Nanobody substitutions against a pyridoxamine 5'-phosphate oxidase family protein

The target is a pyridoxamine 5'-phosphate oxidase family protein from Micrococcaceae: MSVEITDHMAKVLDEQLAFIATSSSDGAPNIGPKGSIGVLDDTALIYDETTGGQTLDNIQEGSQIVIAVVDRQWKNGYRFTGRAEILDAGDIFDQRVAARKARGKTPQICSVLIHLDDISTFRPV

The starting nanobody, numbered sequentially and not by an antibody scheme, is: EVQLVESGGGLVQAGESLRLSCAASGSTSFIYEMGWYRQPPGKQREGVAAIKSSGGTSYAESVKGRFAISKANAKNTVYLQMNSLRPEDTAVYYCKVTQAGINYWGQGTQVTVSS

All structures and binding effects here are computed, not measured, and may be mistaken.

1. What does Ser29Lys/Gly56Ser do to the starting nanobody? Ser29 in CDR1 grazes the target's Gln95, while Gly56 in CDR2 has no lasting contact. Predicted binding is essentially unchanged, and the starting design remains the parent, on which the next design is built. Lys29 forms a salt bridge with the target's Asp91 and Ser56 finds no partner, so an added charge pair need not bring a net gain.

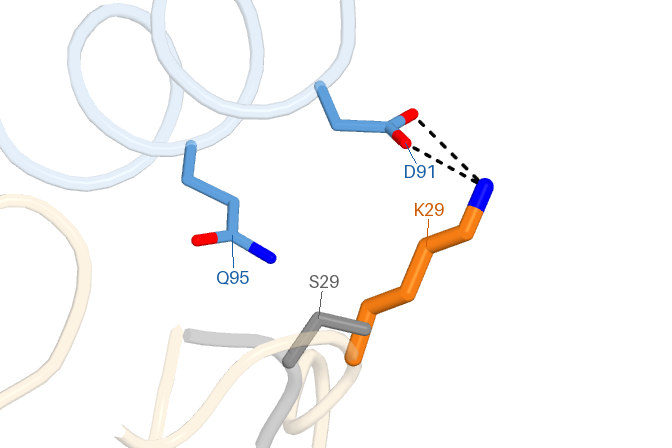
Ser29Lys is shown with the old side chain in gray, the new in orange, and the target's Asp91 and Gln95 in blue. Only one of the repeated predictions is pictured each time, with dashes for its possible hydrogen bonds; the text follows the consensus of the predictions, so the two can differ.

2. How does Ser27Asp/Ser29Lys/Gly56Ser compare? Both CDR1 serines only brush the target's Gln95, and Gly56 has no partner. This design is a better predicted binder and becomes the parent. Asp27 packs against and hydrogen bonds to Gln95, while Lys29 pairs with the target's Asp91 and makes a backbone hydrogen bond to Gln95. The binder's Gln99 loses its bond to Gln95, and its Ala100 gains packing on the target's Ile92. Only Ser27Asp separates this design from the previous one, so it earns the credit in this setting, probably because a carboxylate readily accepts a hydrogen bond from glutamine.

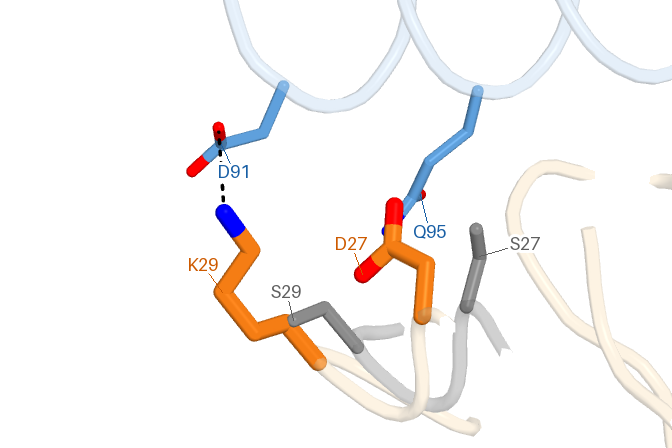
Ser29Lys and Ser27Asp appear beside the target's Asp91 and Gln95.

3. What follows from Ser58Arg/Ala100Glu/Gly101Trp? Ser58 in CDR2 grazes the target's Asp7. In CDR3, Ala100 rests on the target's Ile92 and makes a backbone hydrogen bond to its Arg96, while Gly101 lies lightly against its Gly38, Val39, Leu40, Ile46 and Arg96. The design comes out far behind in the prediction. No reliable binding arrangement emerges. Tryptophan may be too large for the glycine's enclosed site, though either new charge could also hurt.

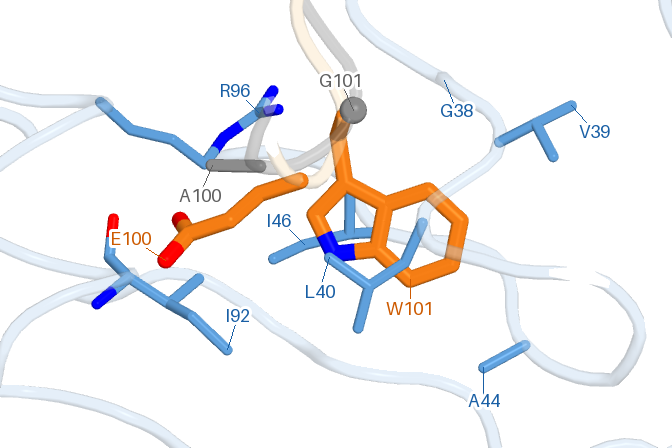
Gly101Trp and Ala100Glu are overlaid on the parent's pose near the target's Val39, Leu40, Ile92 and Arg96.

4. What happens with Gln99Tyr/Gly101Arg/Tyr104Phe in CDR3? Gln99 packs against the target's Gln95, Gly101 sits by its Val39 and Arg96, and Tyr104 skims its Gln95 and Ala99. Predicted affinity is much lower. The modelled complex is too uncertain to give contacts, but a long, positive side chain at 101 could suffer both crowding and repulsion from Arg96.

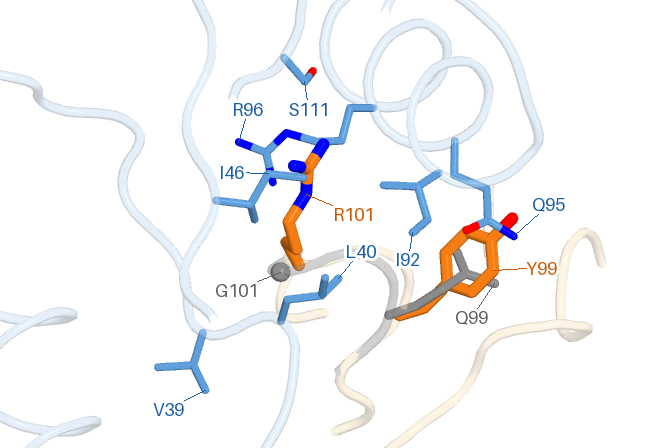
Gly101Arg and Gln99Tyr are placed on the parent's pose by the target's Val39, Gln95 and Arg96.

5. How does Asp27Ser/Thr98Asn/Ala100Pro fare? Asp27 bonds to the target's Gln95, Thr98 in CDR3 just reaches its Val39, and Ala100 contacts its Ile92 and Arg96. The design underperforms badly in silico and has no dependable placement. Proline restricts the backbone and lacks an amide hydrogen, so it might disrupt the backbone bond to Arg96. Losing Asp27 may add to the cost.

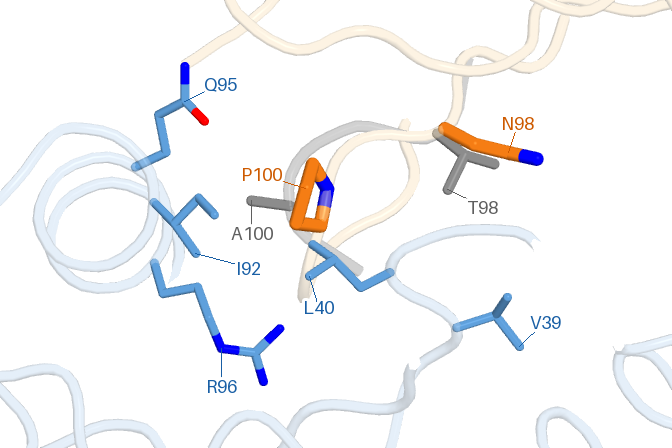
Ala100Pro and Thr98Asn are superimposed on the parent's pose with the target's Val39, Ile92 and Arg96.

6. What is the effect of Phe30Tyr/Ser58Asp/Gly101Lys? Phe30 in CDR1 leans on the target's Asp91, Ser58 is near its Asp7, and Gly101 is close to its Val39 and Arg96. Predicted binding is sharply reduced, with no trustworthy geometry. Lysine may not fit at 101, and Asp58 would bring a negative charge toward Asp7, but these effects cannot be separated.

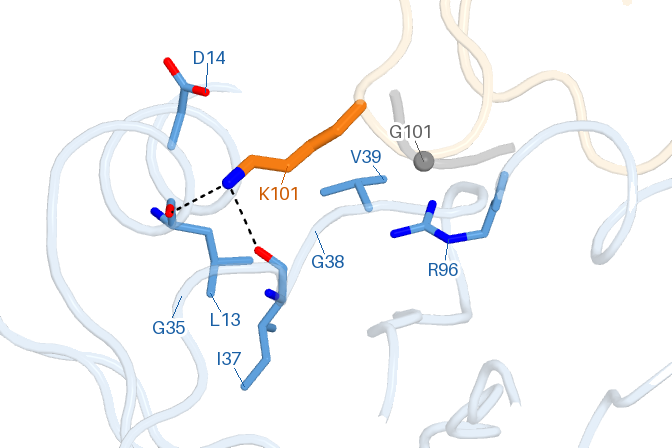
Gly101Lys is drawn with the target's Asp14, Gly38, Val39 and Arg96.

7. What do the aromatic substitutions Gly101Tyr/Ile102Phe/Tyr104Trp do in CDR3? Gly101 grazes the target strand around Val39, Ile102 packs against the target's Arg96 and Ala99, and Tyr104 brushes its Gln95 and Ala99. This is a much poorer predicted binder. Its position on the target is unresolved, plausibly because the added bulk keeps the loop from seating.

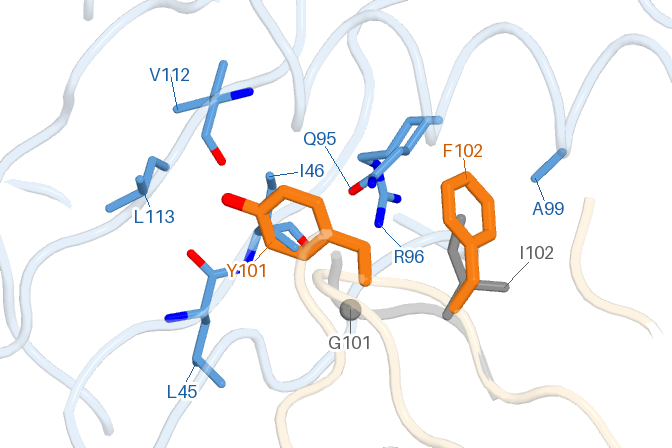
Gly101Tyr and Ile102Phe are laid onto the parent's pose beside the target's Ile46, Arg96 and Ala99.

8. Where does Asp27Arg/Tyr32Arg/Gly101Asp lead? Asp27 bonds to the target's Gln95, Tyr32 in CDR1 packs against its Asp41 and Asp42 and hydrogen bonds to the latter, and Gly101 lies near its Arg96. The design falls far behind in the prediction, without a credible complex. Arg32 and Asp101 look complementary to the nearby charges, but that may not make up for lost aromatic packing, crowding at 101 or the removal of Asp27.

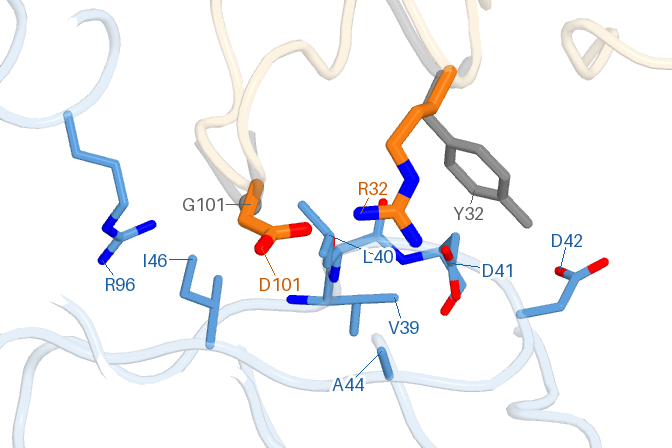
Tyr32Arg and Gly101Asp are overlaid on the parent's pose with the target's Val39, Asp41, Asp42 and Arg96.

9. What about Tyr32Trp/Glu33Lys/Gln99Thr? Tyr32 contacts the target's Asp41 and Asp42, Glu33 in CDR1 sits near its similarly charged Asp7, and Gln99 rests on its Gln95. Predicted affinity is higher, and this design becomes the parent. Trp32 spreads across the target's Ala10, Val39, Leu40 and Asp41 and bonds to Asp42, while Lys33 forms a salt bridge with Asp7. The binder's Phe30 gains packing on the target's Ile92 and Gln95, and Lys52 pairs with the target's Glu4. Thr99 only grazes Gln95, the hydrogen bonds from Asp27 and Lys29 to Gln95 disappear, and Ala100 leaves Ile92. Broader nonpolar packing and a repulsion turned into attraction probably outweigh these losses, though no substitution is isolated.

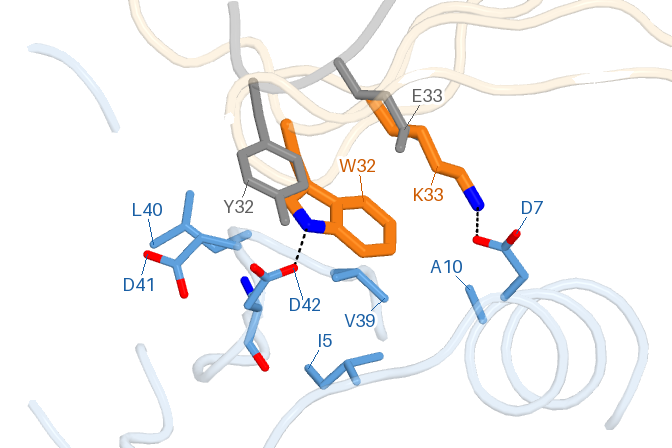
Tyr32Trp and Glu33Lys are shown among the target's Asp7, Ala10, Val39, Leu40, Asp41 and Asp42.

10. How does the parent respond to Asp27Gln/Lys33Val/Gly101Tyr? Asp27 lies against the target's Gln95, Lys33 pairs with its Asp7, and Gly101 now makes a backbone hydrogen bond to its Arg96. Predicted binding is greatly reduced, and the new contacts cannot be read with confidence. Valine cannot keep the salt bridge, and a ring at 101 may again lack room.

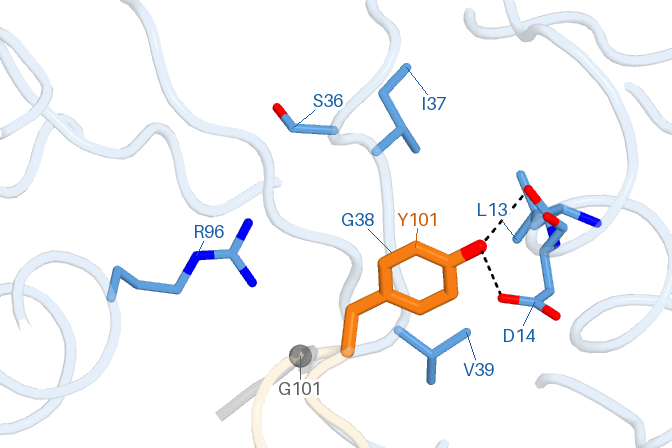
Gly101Tyr appears with the target's Asp14, Gly38, Val39 and Arg96.

11. What does Ile102Trp/Asn103Ser change? In CDR3, Ile102 rests on the target's Arg96 and Ala99, and Asn103 hydrogen bonds to its Asp14. The result is a poorer predicted binder. Trp102 keeps that packing and also reaches the target's Arg103, but the shorter Ser103 only brushes Asp14 and Arg103. The lost hydrogen bond may matter more than the added surface, or tryptophan may fit less well.

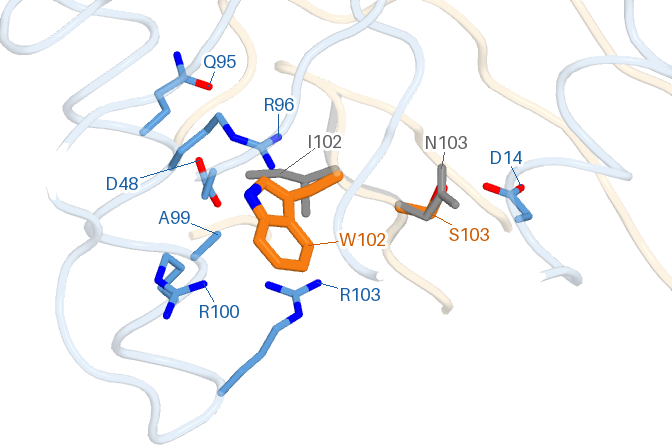
Ile102Trp and Asn103Ser are seen beside the target's Asp14, Arg96, Ala99 and Arg103.

12. How does Asp27Ser/Lys33His/Ile102Leu turn out? Asp27 touches the target's Gln95, Lys33 pairs with its Asp7, and Ile102 meets its Arg96 and Ala99. The design underperforms in silico. Leu102 keeps the same partners and Ser27 adds a backbone hydrogen bond to Gln95, though the binder's Phe30 loses its packing there. His33 offers Asp7 a hydrogen bond in place of a salt bridge. Histidine is mostly neutral, so weaker charge attraction is a plausible cause.

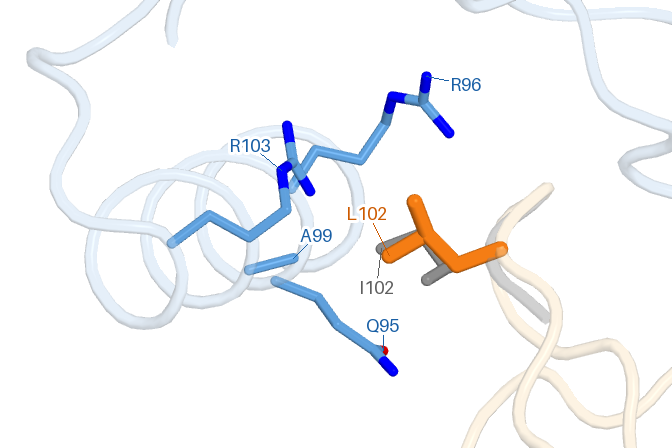
Ile102Leu is drawn with the target's Gln95, Arg96, Ala99 and Arg103.

13. What comes of Asp27Ala/Phe30Asp/Asn103Pro? Asp27 contacts the target's Gln95, Phe30 covers its Asp91, Ile92 and Gln95, and Asn103 bonds to its Asp14. Predicted affinity is far lower. Asp30 puts a negative charge beside Asp91, while Ala27 and Pro103 scarcely reach the old partners. A few contacts form elsewhere, but Trp32 loses its packing on the target's Ala10 and its bond to Asp42, and Lys52 its bond to the target's Ile5. Trading aromatic packing for repulsion probably contributes, along with the lost Asp14 bond.

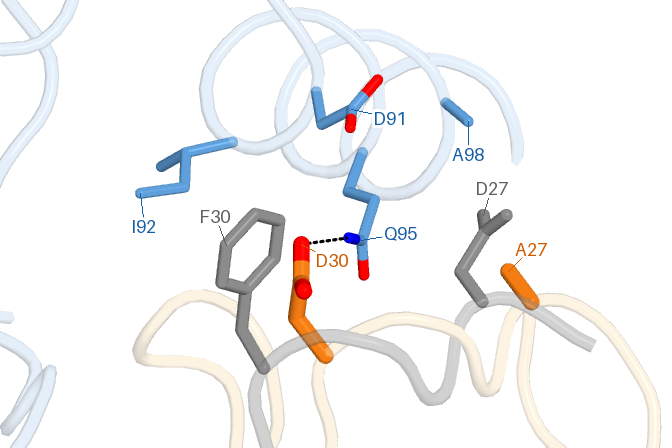
Phe30Asp and Asp27Ala are shown by the target's Asp91, Ile92 and Gln95.

14. How does Lys33Arg/Tyr104Trp compare with the parent? Lys33 pairs with the target's Asp7, and Tyr104 skims its Ala99. Predicted binding is about the same, so the parent is kept. Arg33 preserves the salt bridge and Trp104 packs more fully on Ala99. Either positive residue seems to serve at 33, and the extra packing brings no evident benefit.

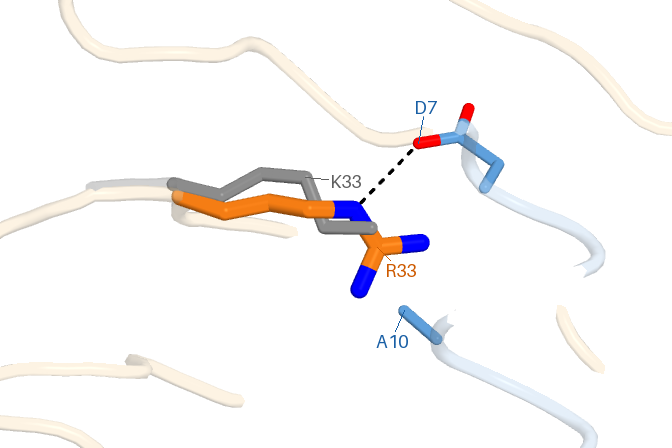
Lys33Arg appears next to the target's Asp7 and Ala10.

15. What happens with Asp27Ser/Trp32Val/Ser58Ile? Asp27 rests on the target's Gln95, Trp32 spans its Ala10 and Val39 through Asp42, and Ser58 hydrogen bonds to its Asp7. This is a far poorer predicted binder, with no convincing placement. Valine is probably too small to cover the tryptophan's patch, and neither it nor isoleucine can make a side-chain hydrogen bond.

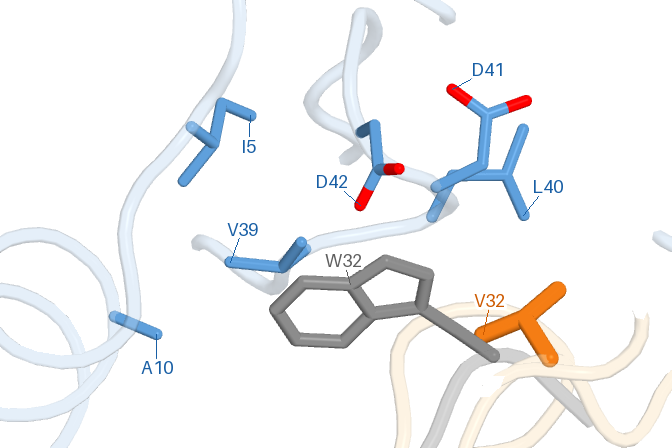
Trp32Val is seen among the target's Ala10, Val39, Leu40, Asp41 and Asp42.

16. What is the effect of Lys33Arg/Lys52Arg? Lys33 pairs with the target's Asp7, while Lys52 in CDR2 forms salt bridges with the target's Glu4 and Asp42 and bonds to its Ile5 backbone. The design comes out ahead in the prediction and becomes the parent. Both arginines keep these polar links, and Arg52 adds a salt bridge to Asp7. Since Lys33Arg made no evident difference alongside Tyr104Trp, Arg52 is the likelier source, perhaps because its broad guanidinium group can engage several acids at once.

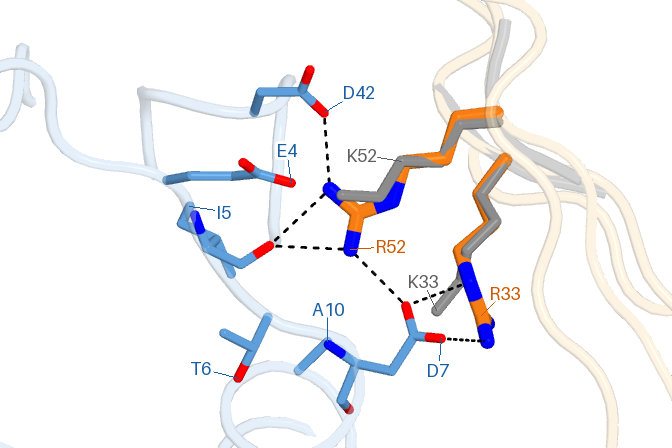
Lys52Arg and Lys33Arg are drawn with the target's Glu4, Ile5, Asp7 and Asp42.

17. How does Arg52Phe/Ile102Gln fare? Arg52 links the target's Glu4, Asp7, Asp42 and Ile5 backbone, and Ile102 lies against its Arg96 and Ala99. Predicted binding is reduced, and the parent stays. Phe52 merely packs against Asp7. Gln102 keeps Ala99 and trades Arg96 for a hydrogen bond to the target's Arg103, while Trp32 gains contact with Ile5. These additions probably cannot replace the lost salt bridges.

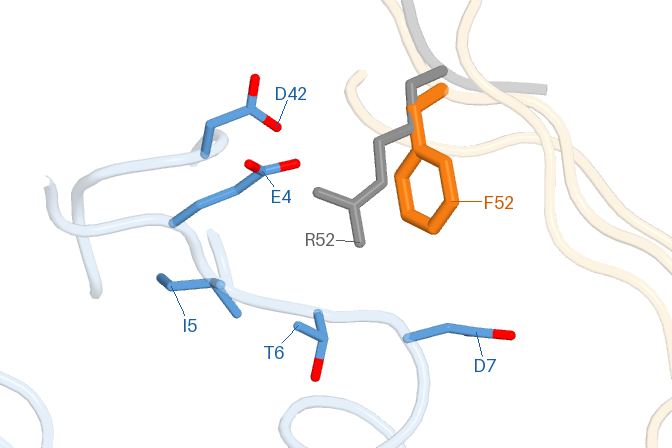
Arg52Phe is shown beside the target's Glu4, Ile5, Asp7 and Asp42.

The best design overall is design 16, which differs from the start by Ser27Asp/Ser29Lys/Tyr32Trp/Glu33Arg/Lys52Arg/Gly56Ser/Gln99Thr. It is a far better predicted binder than the starting nanobody, with a confidently modelled interface.

Its sequence is: EVQLVESGGGLVQAGESLRLSCAASGDTKFIWRMGWYRQPPGKQREGVAAIRSSGSTSYAESVKGRFAISKANAKNTVYLQMNSLRPEDTAVYYCKVTTAGINYWGQGTQVTVSS

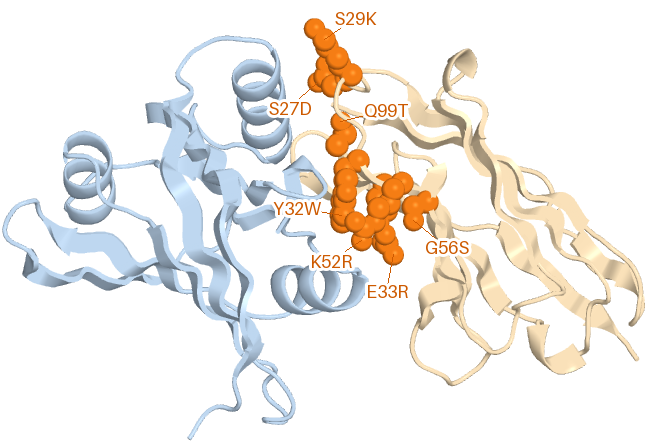
The whole final complex shows the target in pale blue, the binder in pale orange, and side chains that differ from the start as orange spheres.

What does this target want from a binder? The predictions favor positive charge facing its acidic Glu4, Asp7 and Asp42, with arginine at binder position 52 and lysine or arginine at 33. They also favor aromatic packing in CDR1, with tryptophan at 32 over the target's Ala10, Val39 and Leu40, and phenylalanine at 30 on the helix bearing its Asp91, Ile92 and Gln95. Aspartate suits position 27, beside Gln95, whereas Lys29, Ser56 and Thr99 are carried along without a demonstrated benefit of their own. The favored designs keep Ala100, Gly101 and Ile102 against the target's Arg96, with Ser58 and Asn103 as hydrogen-bond partners for its Asp7 and Asp14.

The predictions disfavor neutral replacements at 33 or 52, an acid at 30, loss of the ring at 32, and proline at 100 or 103, although all of these come with other substitutions. The most consistent warning concerns Gly101. It is never changed alone, but every design replacing it, whether with an aromatic, positive or negative residue, has much lower predicted affinity, which suggests that this site has little room for a side chain.